Target, a signaling protein from Hungatella (possibly a single domain of it): MIKITNQANLKFQMMSDNLQVGILKCRIDEYLSIEEMNDGFVQLSGYTAEDMEHCFKNRLSACIYEEDLSVFQSLQAGIAQGKIYATAEYRITGKDTEIRWYRLLALTQFDDTGKPSSAIGIIFNIDDGCDYIQGYLIGKPVPPDQFKR

Starting antibody Fv: VH: EVQLQESGPSLVKPSQTLSLTCSVTGDSSNLLYWSWIRKFPGNKLEYMGYIHIVGTTKYHPSLKSRISITRDTSKNQYYLQLNSVTTEDTATYYCASNYLRVWGAGTTVTVSS VL: DIVLTQSPATLSVTPGDSVSLSCRASQSVKNYLHWYQQKSHESPRLLIKYATTLVSGIPSRFSGSGSGTDFTLSINSVETEDFGMYFCQQLRGGLFTFGGGTKLEIK

Computed backbone of the complex, before any changes:
Amino acid sequence: MIKITNQANLKFQMMSDNLQVGILKCRIDEYLSIEEMNDGFVQLSGYTAEDMEHCFKNRLSACIYEEDLSVFQSLQAGIAQGKIYATAEYRITGKDTEIRWYRLLALTQFDDTGKPSSAIGIIFNIDDGCDYIQGYLIGKPVPPDQFKR
Amino acid sequence: EVQLQESGPSLVKPSQTLSLTCSVTGDSSNLLYWSWIRKFPGNKLEYMGYIHIVGTTKYHPSLKSRISITRDTSKNQYYLQLNSVTTEDTATYYCASNYLRVWGAGTTVTVSS
Amino acid sequence: DIVLTQSPATLSVTPGDSVSLSCRASQSVKNYLHWYQQKSHESPRLLIKYATTLVSGIPSRFSGSGSGTDFTLSINSVETEDFGMYFCQQLRGGLFTFGGGTKLEIK
């Protein structure tokens, strides 16, 4: 069951009054299965937590446009191998057949032994030149462990 | 590879309901919506509508009172019903996947007394 | 609803000619436009996706251009197997509507 939470949004409120950012907590499996998501993801994708659970088995990979799946798989492999940070650009297929370009910024979370244990995903629309969001997020002194260890 | 196959009657009488099935084989895990399209005599294509895997549908306005698209995900089948047909519904009917990437071979339906 | 208008309705050419087929949208579809070829008794064959991208396996004599509302399919040096119907289709959203088609026929 996917939880919708606003905890991750608290750090981004001042940056995004006019921007929508999806924030996800995922397991590091081949699908990046979603454990938590914010309302921003619902607004960006159109998919509720119920949709993700009942139609997509909570798999982020399942809503990705079929021709872009390999790009997503490369990002997943990187974080599973222990990259601290990875990005990918891909399309998400919406409920009303719209295709829009998104960027996923994946931040790897590590357990006490240093093994990759989960990922925090930050997703935003890049159709209209939202590239400056990534530069802002990366340049800020924000610790990558803002979610539990 | 994904393959799609339409099935149903080739002849339907006026005022009856046309019912067609789209059977899907192969890996469909990232295919999220399923479309019905028809080609009239004279080679004009009409996009009839779709069903999304979450269950939402959208139909061509001219068909909205007569059309129903449904699914059975356990059978990997997608269904078209078109009520109250007339001879103007004579066409070749196709099902297709995401953004019309994969099409069925089509099935010709004649509406005639 | 987005209306696609294709012109001309019929184009008669000799093999070896180069031709351009037009598709105009009633409102912007950005680059979300596909081009199909359809021959008698066959399913439509995708030639160009997203206005300009040639589909793998389609001959390089086919090309697509345009964005927004005005799109062109070009065939450089038409071959005999190219005769048939050509359709544009928009994918911006809503229903995936088709143009009325252009018939390419031998002169």

The site spans helical residues of the target (including Cys55, Phe56, Glu66 and Glu67), strand residues (including Arg91, Thr93, Gly94 and Thr97 to Ile99) and the loop residues Tyr47, Tyr65, Lys95 and Asp96. Binder residues are labelled VH or VL and numbered sequentially along each chain, not by an antibody scheme; residues without a chain label belong to the target. All structures and effects on binding are computed, and none has been measured.

Step 1 introduces VH Tyr50Arg in CDR-H2, where the tyrosine lies against Thr97. Relative to the starting design, the variant is predicted to bind far worse. No reliable pose emerges, so its contacts are unknown. A flexible, charged chain may be a poor substitute for a flat ring beside Thr97. The starting design remains the working design.

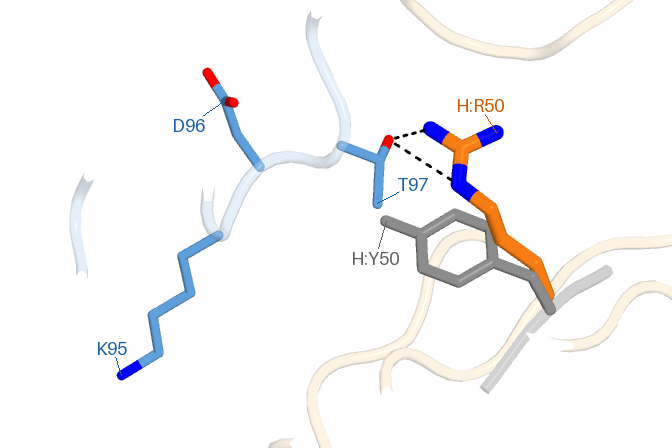
VH Tyr50Arg beside target Lys95, Asp96 and Thr97, with the old side chain gray, the new one orange and target residues blue. Only one of the repeated predictions is pictured each time, with dashes for its possible hydrogen bonds; some don't hold up in repeat predictions, and the text doesn't count them.

Step 2 combines VL Leu91Phe and VL Gly93Ser in CDR-L3. The leucine only grazes Thr97, and the glycine is marginally in reach of Thr97 and Glu98. With both changes introduced, predicted affinity rises. The phenylalanine packs against Ile99, while the serine stays peripheral. Elsewhere, VH Tyr33 gains contact with Lys95 and a hydrogen bond to the Gly94 backbone, and VL Tyr50 bonds to Arg91. Better hydrophobic cover of Ile99 is a plausible cause, although neither change is tested alone. Both enter the working design.

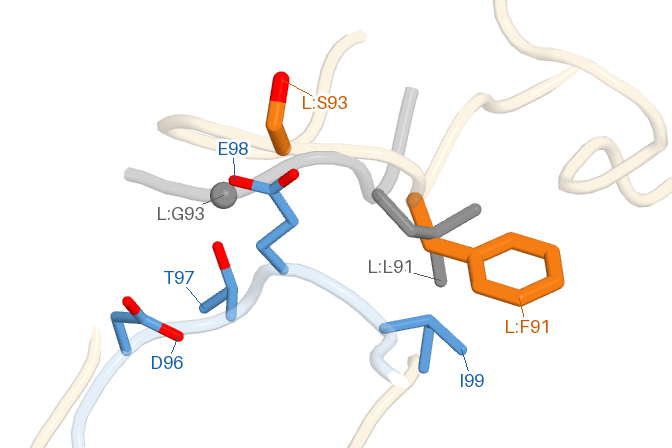
VL Leu91Phe and VL Gly93Ser with target Asp96, Thr97, Glu98 and Ile99.

Step 3, VH Tyr99Phe, removes the hydroxyl from a CDR-H3 ring that contacts Tyr65, Thr97 and Ile99. Predicted affinity after the change is essentially unaltered. The phenylalanine loses Thr97 but keeps Tyr65 and Ile99, and VH Arg101 adds packing against Glu66. The ring therefore seems to matter more than the hydroxyl in this design. The tyrosine is retained.

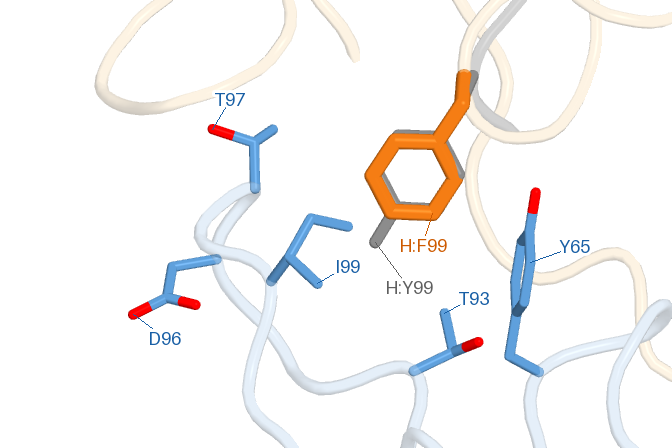
VH Tyr99Phe among target Tyr65, Thr93, Asp96, Thr97 and Ile99.

Step 4, VH Tyr99Trp, enlarges the same ring between Tyr65, Thr97 and Ile99. If this change is made, predicted binding drops sharply. The complex can no longer be modelled with confidence. Since phenylalanine is tolerated, the space probably suits a single ring and cannot accommodate the wider indole. The change is discarded.

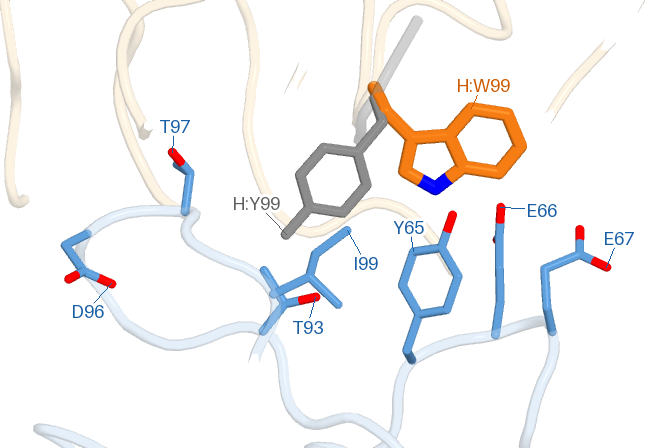
VH Tyr99Trp with target Tyr65, Glu66, Glu67, Thr93, Asp96, Thr97 and Ile99.

Step 5 makes VL Gly94Thr in CDR-L3, where the glycine backbone hydrogen-bonds to Thr97. In the prediction, the variant looks like a much poorer binder than the working design. The contacts do not explain this: the bond survives, the threonine packs against Asp96 and Glu98, and VL Tyr50 adds packing on Arg91. The loop may need a backbone conformation that glycine adopts more easily than a β-branched residue. The glycine stays.

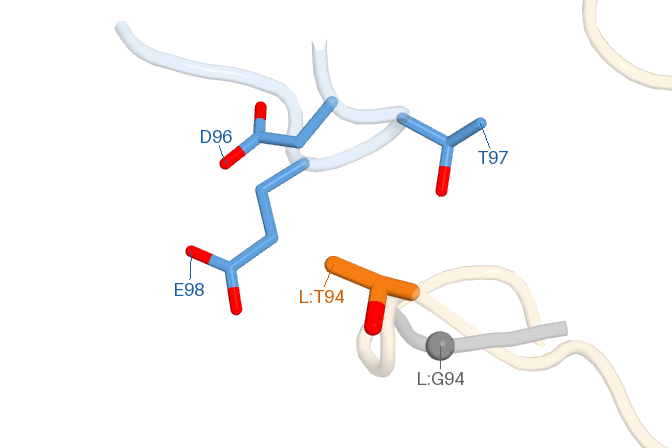
VL Gly94Thr next to target Asp96, Thr97 and Glu98.

Step 6, VH Tyr99Arg, puts a charged chain in place of the ring touching Tyr65, Thr97 and Ile99. The computed verdict is weaker binding. The arginine bonds to the Thr97 backbone and reaches Ile99, but loses Tyr65. VH Arg101 gains packing on Glu66, while VH Tyr33 loses its Gly94 bond and Lys95 contact. Taken together, the variants suggest that this position needs a six-membered ring against Tyr65, and the tyrosine is kept.

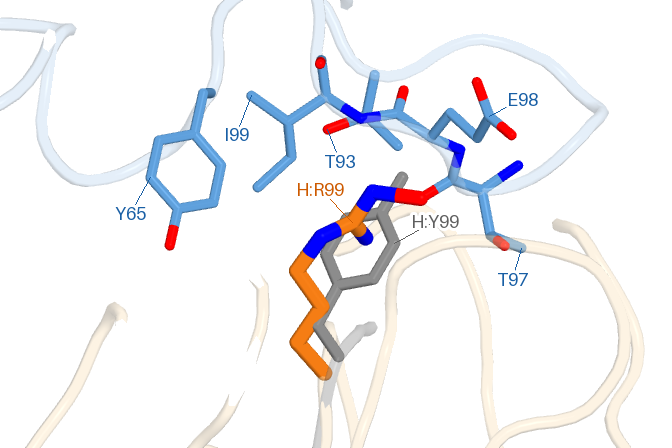
VH Tyr99Arg, with the old binder laid onto the new pose, near target Tyr65, Thr93, Thr97, Glu98 and Ile99.

Step 7 tests VH Asn30Leu in CDR-H1. The asparagine hydrogen-bonds to the backbone of Ser61 and Ile64 and rests against Glu66. Relative to the working design, the variant is expected to bind about equally well. The leucine gives up both bonds and packs on Glu66 and Leu69. Either the new packing offsets the loss or the position contributes little. The change is not adopted.

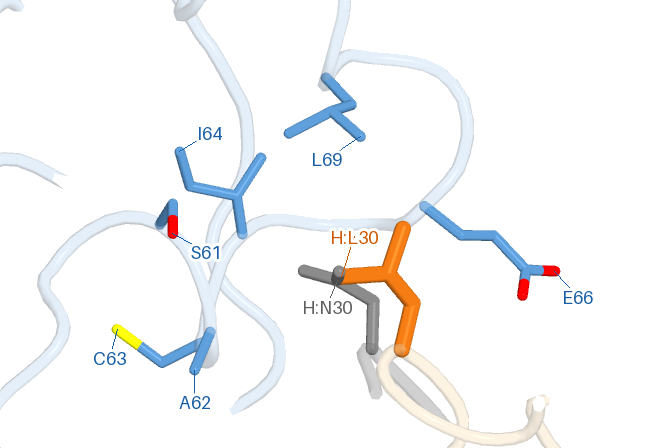
VH Asn30Leu alongside target Ser61 to Ile64, Glu66 and Leu69.

Step 8 pairs VH Tyr33Arg in CDR-H1 with VL Arg92Met in CDR-L3. The tyrosine contacts Thr93, Lys95, Asp96 and Thr97 and bonds to the backbone of Gly94 and Asp96, whereas VL Arg92 merely brushes Glu98 and Ile99. With the pair introduced, modelled affinity falls steeply. No dependable pose is found. Loss of the extensively engaged ring is the likelier cause, but the two effects cannot be separated. Neither change is kept.

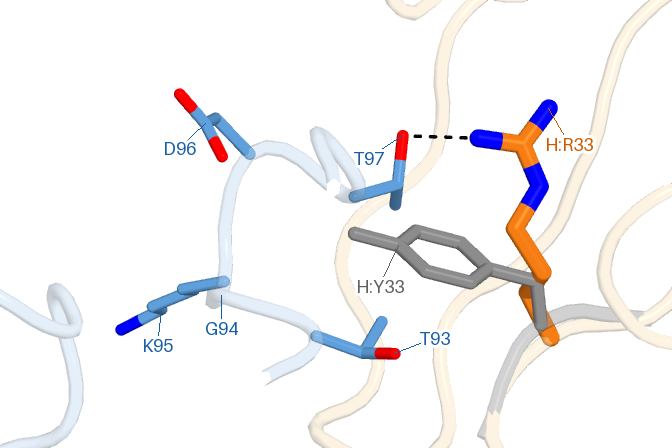
VH Tyr33Arg at target Thr93, Gly94, Lys95, Asp96 and Thr97.

Step 9 combines VH Leu32Val in CDR-H1 with VH Arg101Ile in CDR-H3. The leucine sits against Phe56 and Thr93, and the arginine forms a salt bridge with Glu66. Expected affinity after these changes is about the same. The valine keeps both contacts, the isoleucine scarcely reaches Glu66 and Glu67, and VH Tyr33 loses Lys95. The salt bridge appears dispensable, unless the valine compensates for it. The working design is unchanged.

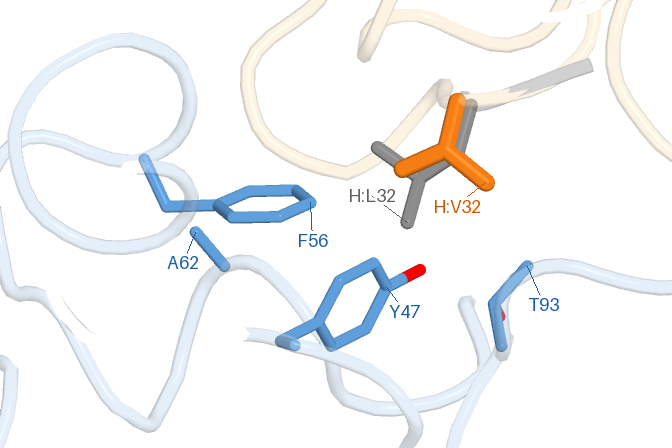
VH Leu32Val with target Tyr47, Phe56, Ala62 and Thr93.

Step 10 makes VH His52Arg in CDR-H2. The histidine packs against Tyr47 and Lys95 and hydrogen-bonds to Tyr47 and the Gly94 backbone. When it is replaced, predicted binding goes down markedly. The variant has no trustworthy pose. Arginine is probably too long to reproduce the two bonds of the compact ring, and it would bring positive charge close to Lys95. The histidine is retained.

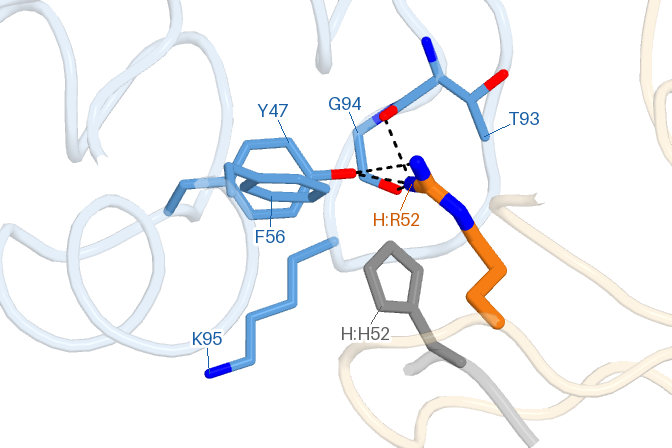
VH His52Arg near target Tyr47, Phe56, Thr93, Gly94 and Lys95.

Step 11, VH Leu32Arg, returns to the leucine lying on Phe56 and Thr93. As modelled, the variant looks neither better nor worse than the working design. The arginine keeps Phe56, loses Thr93 and bonds to the Ala62 backbone. VH Tyr50 gains contact with Asp96, while VH Asn30 loses both backbone bonds and VH Tyr33 loses Lys95. Leucine, valine and arginine all reach Phe56, which may explain the tolerance here. The leucine stays.

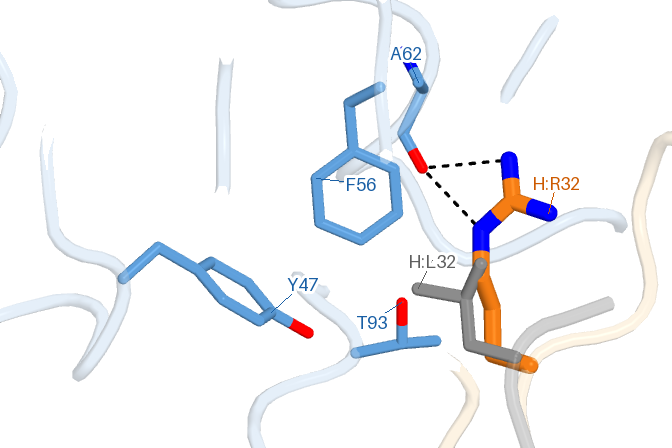
VH Leu32Arg with target Tyr47, Phe56, Ala62 and Thr93.

Step 12, VH Tyr33Phe, removes the hydroxyl from the residue that contacts Thr93 and Lys95 to Thr97 and bonds to the Gly94 and Asp96 backbone. The computed verdict is stronger binding. The phenylalanine keeps only Thr93 and Thr97, and VH Tyr99 gains a hydrogen bond to Thr93. VL Gly94 and VL Phe96 both lose their contacts with Thr97. These shifts do not readily account for the gain, although burying the hydroxyl may have cost more than its bonds returned. The change joins the working design.

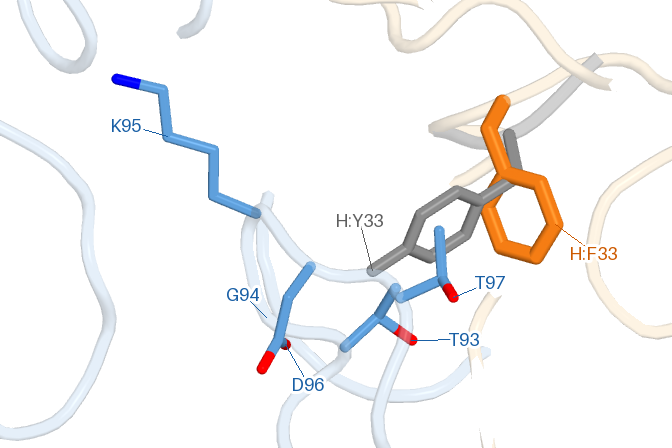
VH Tyr33Phe against target Thr93, Gly94, Lys95, Asp96 and Thr97.

Step 13 introduces VH Ile53Phe in CDR-H2, where the isoleucine rests on Phe56. Relative to the working design, the variant is predicted to bind less well. The ring contacts both Cys55 and Phe56, but the bond from VH Tyr99 to Thr93 disappears. The extra bulk may shift the binder enough to disturb contacts elsewhere. The isoleucine is kept.

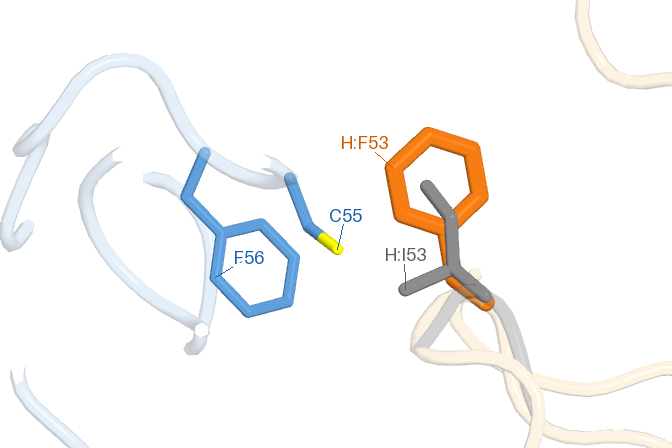
VH Ile53Phe beside target Cys55 and Phe56.

Step 14 makes VL Tyr50Leu in CDR-L2, where the tyrosine both packs against and hydrogen-bonds to Tyr65 and Arg91. With leucine introduced, predicted affinity increases. The new side chain gives up those contacts and lies against Glu67. The contacts offer no clear explanation; a smaller residue may let the surrounding loops settle more favorably. The change is carried forward.

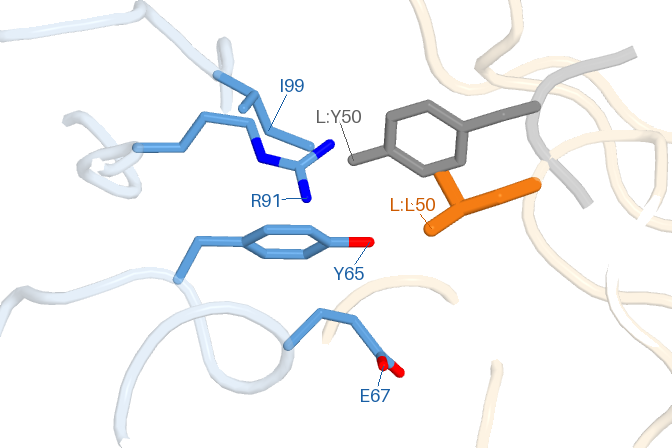
VL Tyr50Leu with target Tyr65, Glu67, Arg91 and Ile99.

The best design overall carries VH Tyr33Phe, VL Tyr50Leu, VL Leu91Phe and VL Gly93Ser. Its interface is modelled with confidence, and it is predicted to bind far better than the starting design.

Final sequence: VH: EVQLQESGPSLVKPSQTLSLTCSVTGDSSNLLFWSWIRKFPGNKLEYMGYIHIVGTTKYHPSLKSRISITRDTSKNQYYLQLNSVTTEDTATYYCASNYLRVWGAGTTVTVSS VL: DIVLTQSPATLSVTPGDSVSLSCRASQSVKNYLHWYQQKSHESPRLLIKLATTLVSGIPSRFSGSGSGTDFTLSINSVETEDFGMYFCQQFRSGLFTFGGGTKLEIK

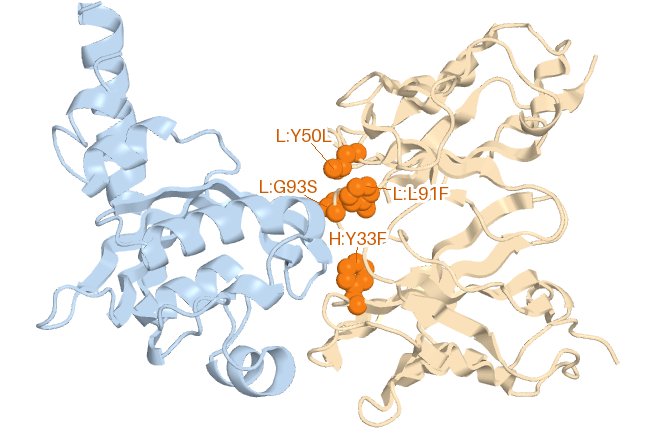
The whole final complex, with the target pale blue, the binder pale orange and side chains that differ from the start as orange spheres.

For this target, the predictions favor rings of moderate size around the segment from Thr93 to Ile99. These are phenylalanine at VH 33 against Thr93 and Thr97, tyrosine at VH 50 against Thr97, and tyrosine or phenylalanine at VH 99 against Tyr65 and Ile99. Phenylalanine at VL 91, tested only together with VL Ser93, adds cover for Ile99. Histidine at VH 52 supplies hydrogen bonds to Tyr47 and Gly94. Glycine is preferred to threonine at VL 94, isoleucine to phenylalanine at VH 53, and leucine to tyrosine at VL 50.

VH 30 and VH 32 appear tolerant. Salt bridges from VH Arg101 to Glu66 and from VL Lys49 to Glu67 persist, but the first may be expendable and the second is untested. The predictions argue against tryptophan at VH 99 and against arginine in place of the rings at VH 50, 52, 99 and probably 33, despite the acidic residues in the site. They also caution against judging a change by its hydrogen bonds alone, since two favorable changes each remove a hydrogen-bonding tyrosine.